Biochemist: Which surface of the target does the binder cover? The target is a DUF4178 domain-containing protein from a Gemmatimonadota bacterium, possibly just one domain of it.

Target sequence: MPEAPQWARVRGEVNCHVRRGAWYEVLRLTPEDAVLEVNRQPVRLERASLEIVPRRPERWSVVDRPRDSVDMPMSWGSRYVVCPRCCHRQSLSGQPAQLPCAMCGGVFAIAWDDHP

Starting minibinder, 94 residues: QSRYEKALAELAELMKKMEKGELSDIDKKKMKEILDEIAKLAAAGKLSEKLVKEGSDKINFYVQKGGEIAGLKENEEDRILAIMEKEMIRVKSQ

Folding the sequences together gives this model.
């Protein structure tokens, strides 16, 4: 019997080959590693670097921009949000309860209480 | 400029493979090299607004796929995006 897919997000302190705040489907999980589906490609990451959940998240991840970063677009400001469906990153003004995604059109609540 | 146009064409071909799930390990290395080349040529400040916009659009589309950067760490991708944004600002201010 196939199991319901799990979903994973890179912990905020890890800089790796996937996007902070984005949720990816877990294709394979062992005690040491996870294989995530990233744009139809398998990407292997250490399990310790991931937050893994049993159901597809439906809220925007809020990601704080590193204060001294000069290697990011200035148009993103001090923090940005990551779409739970399509991983689109977009700027954020104020503290809205929900936000439409400019890329996929979905409307999702924002996970103000859950940082990567 | 002809190097830049060739790099954009190669990127477009690799993006097609990526969307089909056919991106090999060799292709991932090529994609990283091509993205670095595009950023270097744009940062030189000699490209027309049309060419800078074309490169920026392709790179932004790549990033918008949310994990298409399997060949780059996130900070490497962000650096490339910042270079293209800076160059777009420069060409629009002329």
């Amino acid at each position: 019997m196939p199991e319901a897919p799990q979903w994973a997000r890179v912990r905020g302190e890890v800089n790796c080959h996937v996007r902070r705040g984005a949720w990816y489907e877990v294709l394979r999980l062992t005690p040491e590693d996870a294989v995530l589906e990233v744009n139809r490609q398998p990407v292997r990451l250490e399990r310790a670097s991931l937050e893994i959940v049993p159901r597809r998240p439906e809220r925007w991840s809020v990601v704080d921009r590193p204060r001294d970063s000069v290697d990011m677009p200035m148009s993103w400001g001090s923090r940005y949000v990551v779409c739970p469906r399509c991983c689109h990153r977009q700027s954020l003004s104020g503290q809205p309860a929900q936000l439409p995604c400019a890329m996929c059109g979905g409307v999702f609540a924002i996970a103000w209480d859950d940082h990567p | 400029q002809s190097r830049y146009e060739k790099a954009l064409a190669e990127l477009a071909e690799l993006m097609k493979k990526m969307e089909k799930g056919e991106l090999s390990d060799i292709d991932k290395k090529k994609m990283k090299e091509i993205l670095d080349e595009i950023a270097k040529l744009a940062a030189a400040g000699k490209l027309s607004e049309k060419l800078v916009k074309e490169g920026s659009d392709k790179i932004n589309f790549y990033v918008q796929k949310g994990g298409e950067i399997a060949g780059l760490k996130e900070n490497e991708e962000d650096r490339i995006l910042a270079i293209m944004e800076k160059e777009m600002i420069r060409v629009k201010s002329q």

Structural biologist: Mainly the target's loop from N15 to R20, the stretch from D71 to W76, and a strand carrying H88 and R89, with N39 at the edge. The binder meets these chiefly through helices 3 and 4. All structures and binding effects here come from computer models, and none is measured.

Biochemist: Take L23P+K28A+G66F. The binder's loop residue L23 and helix 2 residue K28 graze target Q41, while G66 in helix 3 grazes target R19. Would you agree that this mutant binds better?

Structural biologist: I disagree; it is predicted to be about equal. None of the new residues keeps a steady contact, and the old ones probably contribute little. The parent sequence stays.

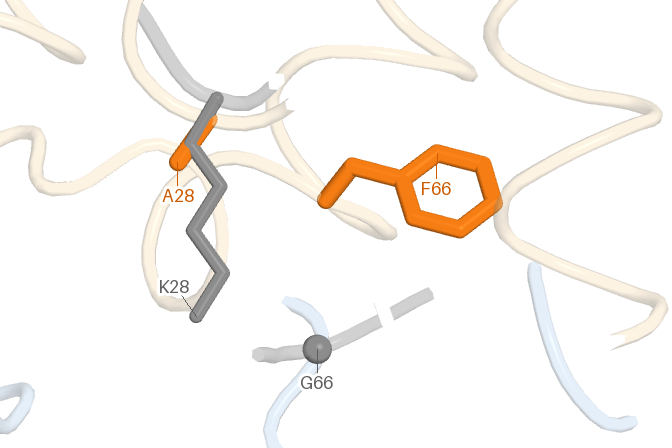
G66F and K28A, with the old binder laid onto the new pose, old side chains gray and new ones orange; target residues, blue in other close-ups, are too distant to draw. Throughout, dashed lines are the polar contacts of just the one model drawn; the description keeps to bonds found in a majority of the models.

Biochemist: In helix 4, E85 rests on target P73 and hydrogen-bonds to S75 and the backbone of M74 and S75. What does E85H do to binding?

Structural biologist: Decline, by prediction. Histidine cannot be placed reliably. A carboxylate suits the exposed backbone amides at the start of a helix, and the ring probably cannot replace it.

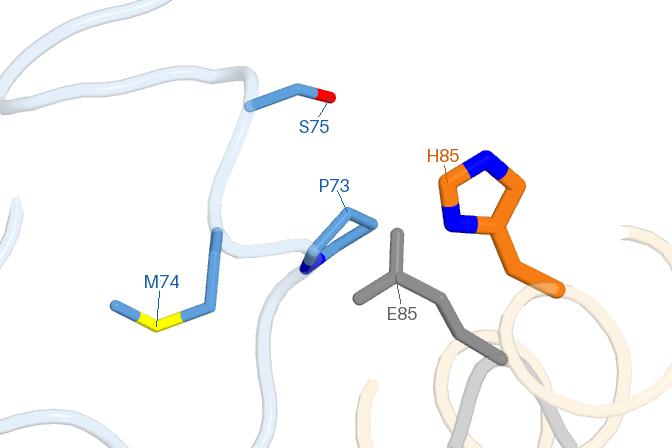
E85H with target P73, M74 and S75.

Biochemist: Does G67P+E74S+L81Q disrupt association? G67, in helix 3, has no steady partner. In helix 4, L81 lies against target P73 and W76, while E74 pairs backbones with target C16, lies along R19 and salt-bridges R20 and R89.

Structural biologist: No, predicted association is about unchanged, so the parent sequence stays. The pose is uncertain, however, and contacts cannot explain the tie or show that these residues are dispensable.

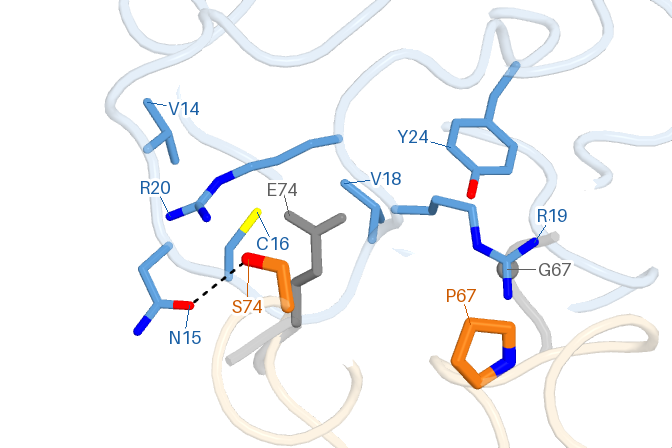
E74S and G67P near target N15, C16, R19 and R20.

Biochemist: Suppose I claim that E74L alone, replacing that glutamate among the target's arginines, improves binding.

Structural biologist: I disagree; it is predicted to bind worse, and no dependable pose emerges. Leucine may be too greasy for this polar site. Lost charge may not be the whole reason, since the mutant containing serine here holds level.

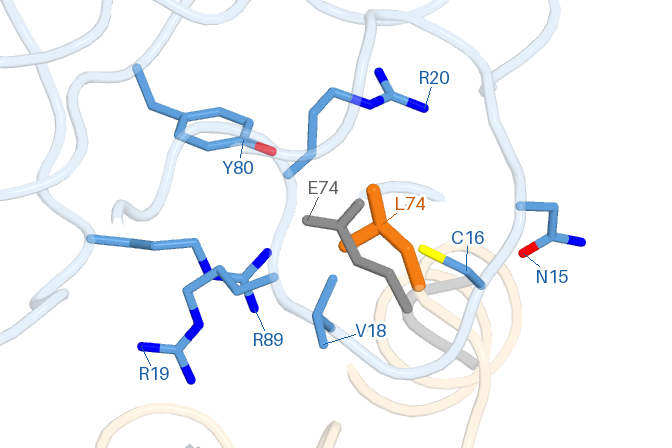
E74L with target C16, R19, R20 and R89.

Biochemist: E68, in helix 3, only brushes target V38 and N39. A verdict on E68Q?

Structural biologist: Improvement, in the model. Glutamine lies against target R19 and V38 and hydrogen-bonds to Y24, N39 and the H17 backbone. Its amide can donate as well as accept hydrogen bonds, which probably suits this niche. Some contacts elsewhere go, including the E74 bridge to target R20, while binder F61 reaches target M103. This becomes the parent sequence.

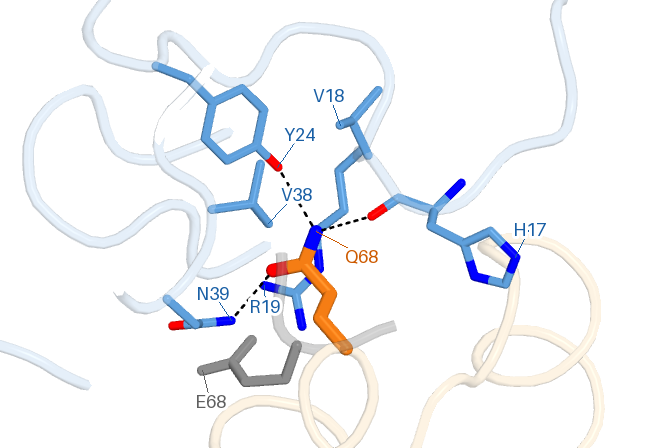
E68Q with target H17, R19, Y24, V38 and N39.

Biochemist: Next door, I69 leans on target N39. Does I69R disrupt association?

Structural biologist: Yes, association is predicted to weaken. Arginine hydrogen-bonds to target N39 and stretches along R40 and Q41, but brings its positive charge near R40. Binder Q68 also loses its bonds to target H17 and N39. Those costs may outweigh the gains in this setting.

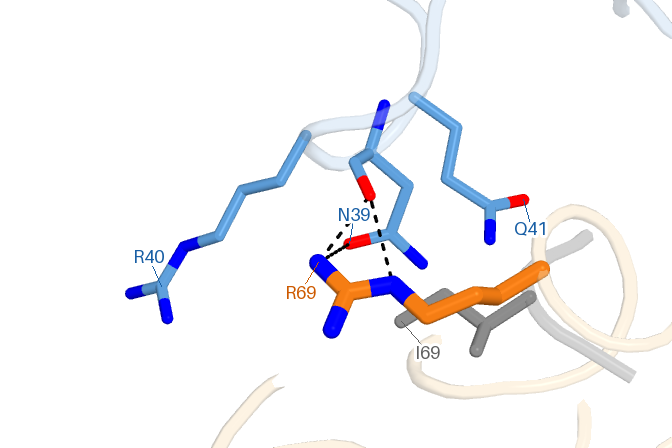
I69R with target N39, R40 and Q41.

Biochemist: Q64, in helix 3, sits against target H88 and R89, hydrogen-bonding to both and, through its backbone, to R19. My claim is that Q64E binds better.

Structural biologist: I disagree; the prediction is worse. Glutamate forms salt bridges with target R19 and R89 and keeps the H88 bond, while binder Q68 lets go of target N39. These attractive-looking contacts do not explain the decline.

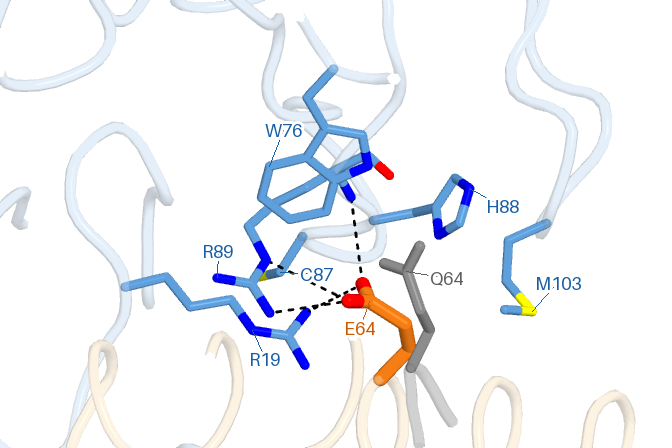
Q64E with target R19, H88, R89 and M103.

Biochemist: How would you sum up K17P+Q64D+Q68D? K17, in helix 1, has no lasting contact, Q64 lies on target H88 and R89, and Q68 bonds to target H17, Y24 and N39.

Structural biologist: Decline, predicted to be large, with no trustworthy pose. Proline could break helix 1 and the short aspartates could miss their partners, but the effects cannot be separated.

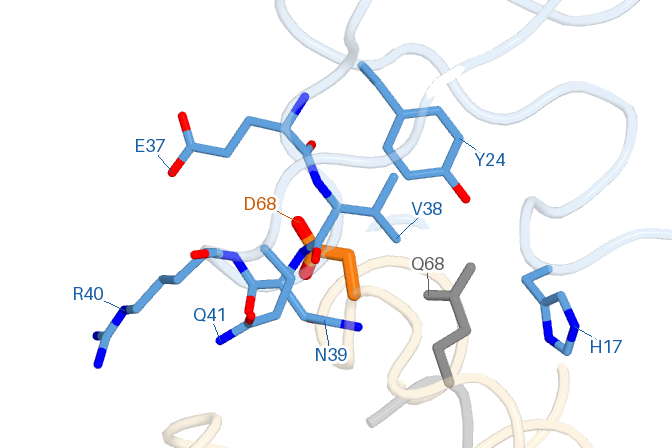
Q68D, with the mutant laid onto the earlier design's pose, near target H17, Y24, V38 and N39.

Biochemist: A82, in helix 4, nestles against target D71, M72 and P73. Does A82M interfere with association?

Structural biologist: Yes, the model has it binding worse. Methionine touches the same residues, while binder Q64 loses its bonds to target R19 and R89, and F61 leaves target M103. The extra bulk may nudge the binder out of position.

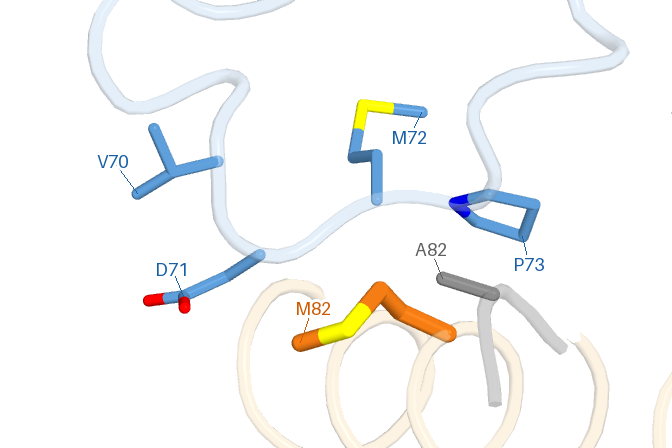
A82M with target D71, M72 and P73.

Biochemist: D78, also in helix 4, contacts target M72 and salt-bridges R89. D78N is the better binder: agree or disagree?

Structural biologist: Agree, it is predicted to bind better, and it becomes the parent sequence. Asparagine keeps the M72 contact and holds R89 with a hydrogen bond instead. With binder E74 and E77 already pairing with that arginine, a neutral amide may relieve crowding of negative charge.

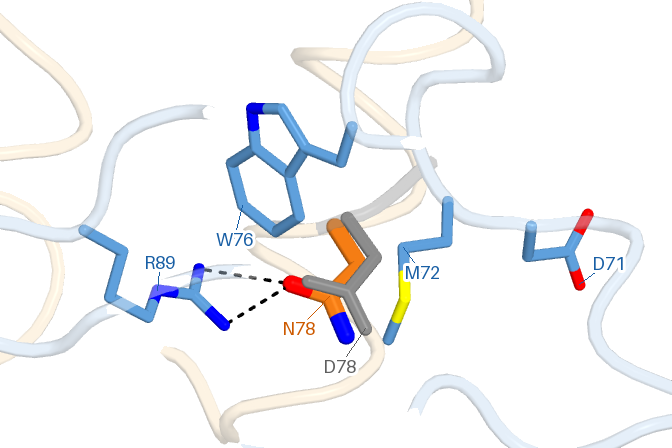
D78N with target M72, W76 and R89.

Biochemist: Q68 still reaches target H17, R19, Y24, V38 and N39. Your word for Q68D by itself?

Structural biologist: Decline, as computed. Aspartate engages only target H17. It is shorter than glutamine and cannot donate a hydrogen bond, which probably leaves it unable to span the site.

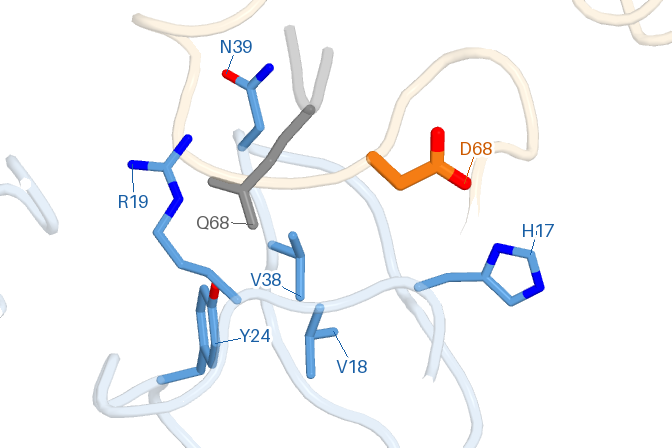
Q68D with target H17, Y24, V38 and N39.

Biochemist: E77, in helix 4, forms salt bridges with target R19 and R89. Does E77Q disrupt association?

Structural biologist: Yes, and the predicted loss is large. Glutamine keeps only a hydrogen bond to R19. Since the shape hardly changes, the charge seems to be what matters. Neutralizing an acid thus has opposite effects at neighboring binder positions 77 and 78.

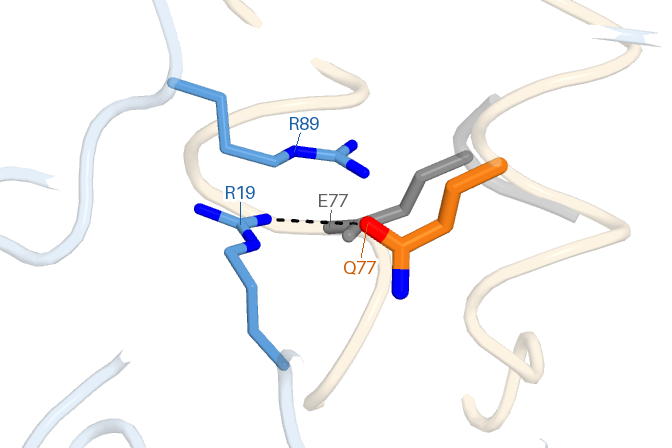
E77Q with target R19 and R89.

Biochemist: Consider Q64E+G66A+I69R in helix 3. Q64 contacts target R19, H88 and R89, G66 has no steady partner, and I69 touches target N39. Do you agree that it beats the parent sequence?

Structural biologist: I agree; it is predicted to bind far better and becomes the parent sequence. E64 bridges target R19 and R89 and bonds to H88. R69 bonds to target N39 and Q41, though still near R40, and A66 just skims N39. Binder K28 gains a bond to target Q41, while Q68 loses those to H17 and N39.

Biochemist: Yet Q64E and I69R each fare worse alone.

Structural biologist: They do, in a background without D78N. Alanine may steady helix 3, or N78 may make room for another acid near target R89. No mutant isolates the cause, so the credit belongs to the combination.

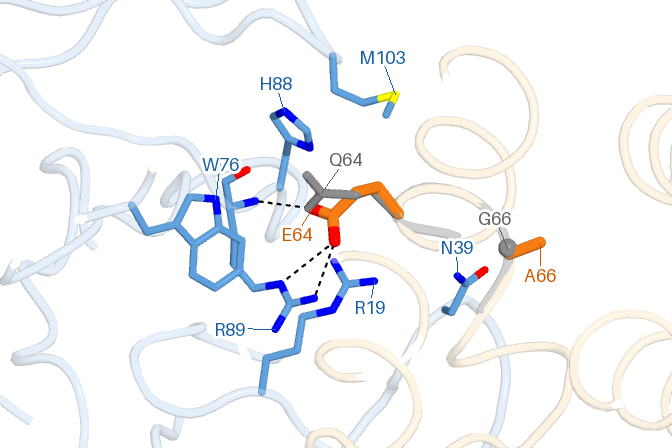
Q64E and G66A with target R19, N39, H88 and R89.

Biochemist: What is the verdict on E64K+N75L+E85K? E64 pairs with target R19 and R89, N75 in helix 4 contacts target N15, and E85 bonds to target M74 and S75.

Structural biologist: Decline, and a steep one in the prediction. The pose is unreliable. Lysines facing arginines and the start of a helix are plausibly repelled, but no single substitution can be blamed.

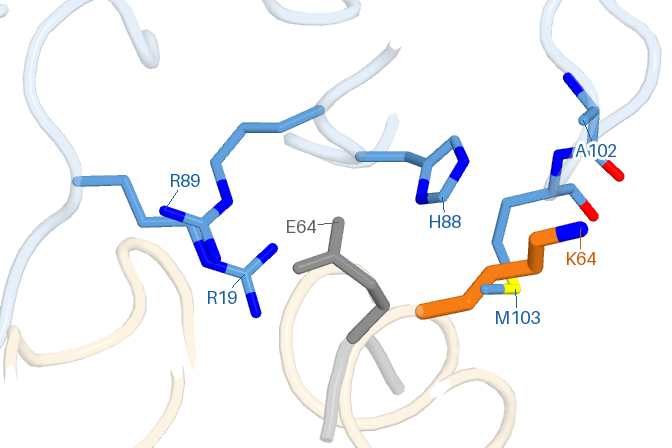
E64K, with the mutant laid onto the earlier design's pose, near target R19, H88 and R89.

Biochemist: Does V63P+Q68Y+E77Y disturb association? In helix 3, V63 bonds through its backbone to target R19, and Q68 contacts target R19, Y24, V38, N39 and Q41. E77 bridges target R19 and R89.

Structural biologist: Yes, predicted binding is far worse. P63 merely grazes target R19, Y68 moves to V43, and Y77 hardly reaches R89. Losing the charge at 77 could account for much of this, given E77Q, though the other substitutions may contribute.

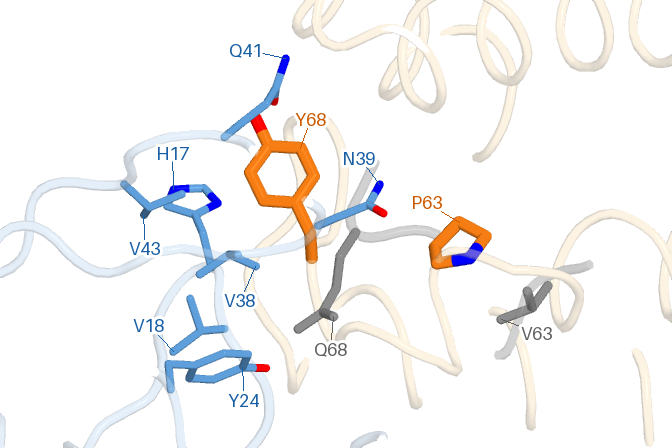
Q68Y and V63P near target Y24, V38, N39, Q41 and V43.

Biochemist: With R69 beside it, Q68 lies against target R19, V38 and N39 and bonds to Y24 and Q41. Say I claim that Q68D binds better in this background.

Structural biologist: I disagree; it is expected to bind far worse. Aspartate touches target V38 and bonds to N39, but misses R19, Y24 and Q41. Binder R69 loses contacts with target N39 and R40, and K28 releases Q41. Glutamine seems to support its neighbors too.

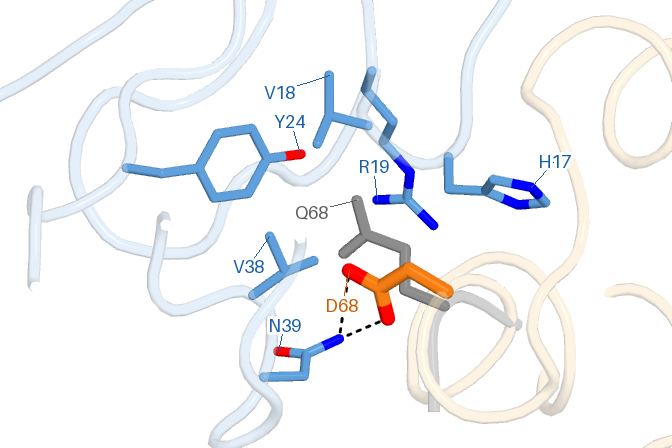
Q68D with target R19, Y24, V38 and N39.

Biochemist: Which design comes out best overall?

Structural biologist: The one carrying Q64E+G66A+E68Q+I69R+D78N, predicted to bind far better than the start, with a confidently modelled interface.

Final sequence: QSRYEKALAELAELMKKMEKGELSDIDKKKMKEILDEIAKLAAAGKLSEKLVKEGSDKINFYVEKAGQRAGLKENEENRILAIMEKEMIRVKSQ

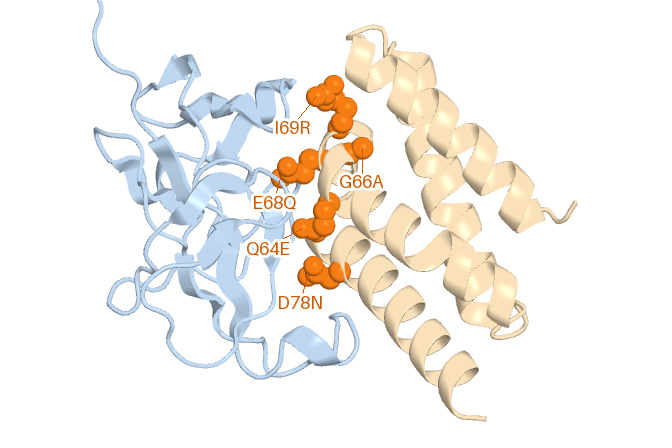
The whole final complex, with the target pale blue, the binder pale orange and side chains that differ from the start as orange spheres.

Biochemist: So what does this target want from a binder?

Structural biologist: The predictions favor well-placed acids around target R19 and R89: glutamate at binder 77 most clearly, and probably at 74, but neutral asparagine at 78. They favor glutamine at 68, reaching target Y24 and V38. Along the target's D71 to S75 stretch, they favor a small alanine at 82 and glutamate at 85. Leucine at 81 lies on target P73 and W76, though it is never changed alone.

Glutamate at 64 and arginine at 69 are favored only as a set with A66, in the N78 background. The predictions argue against removing the charge at 77, an acid at 68, leucine at 74, extra bulk at 82 and histidine at 85. They also warn that an added salt bridge need not help, so each substitution has to be judged alongside its neighbors.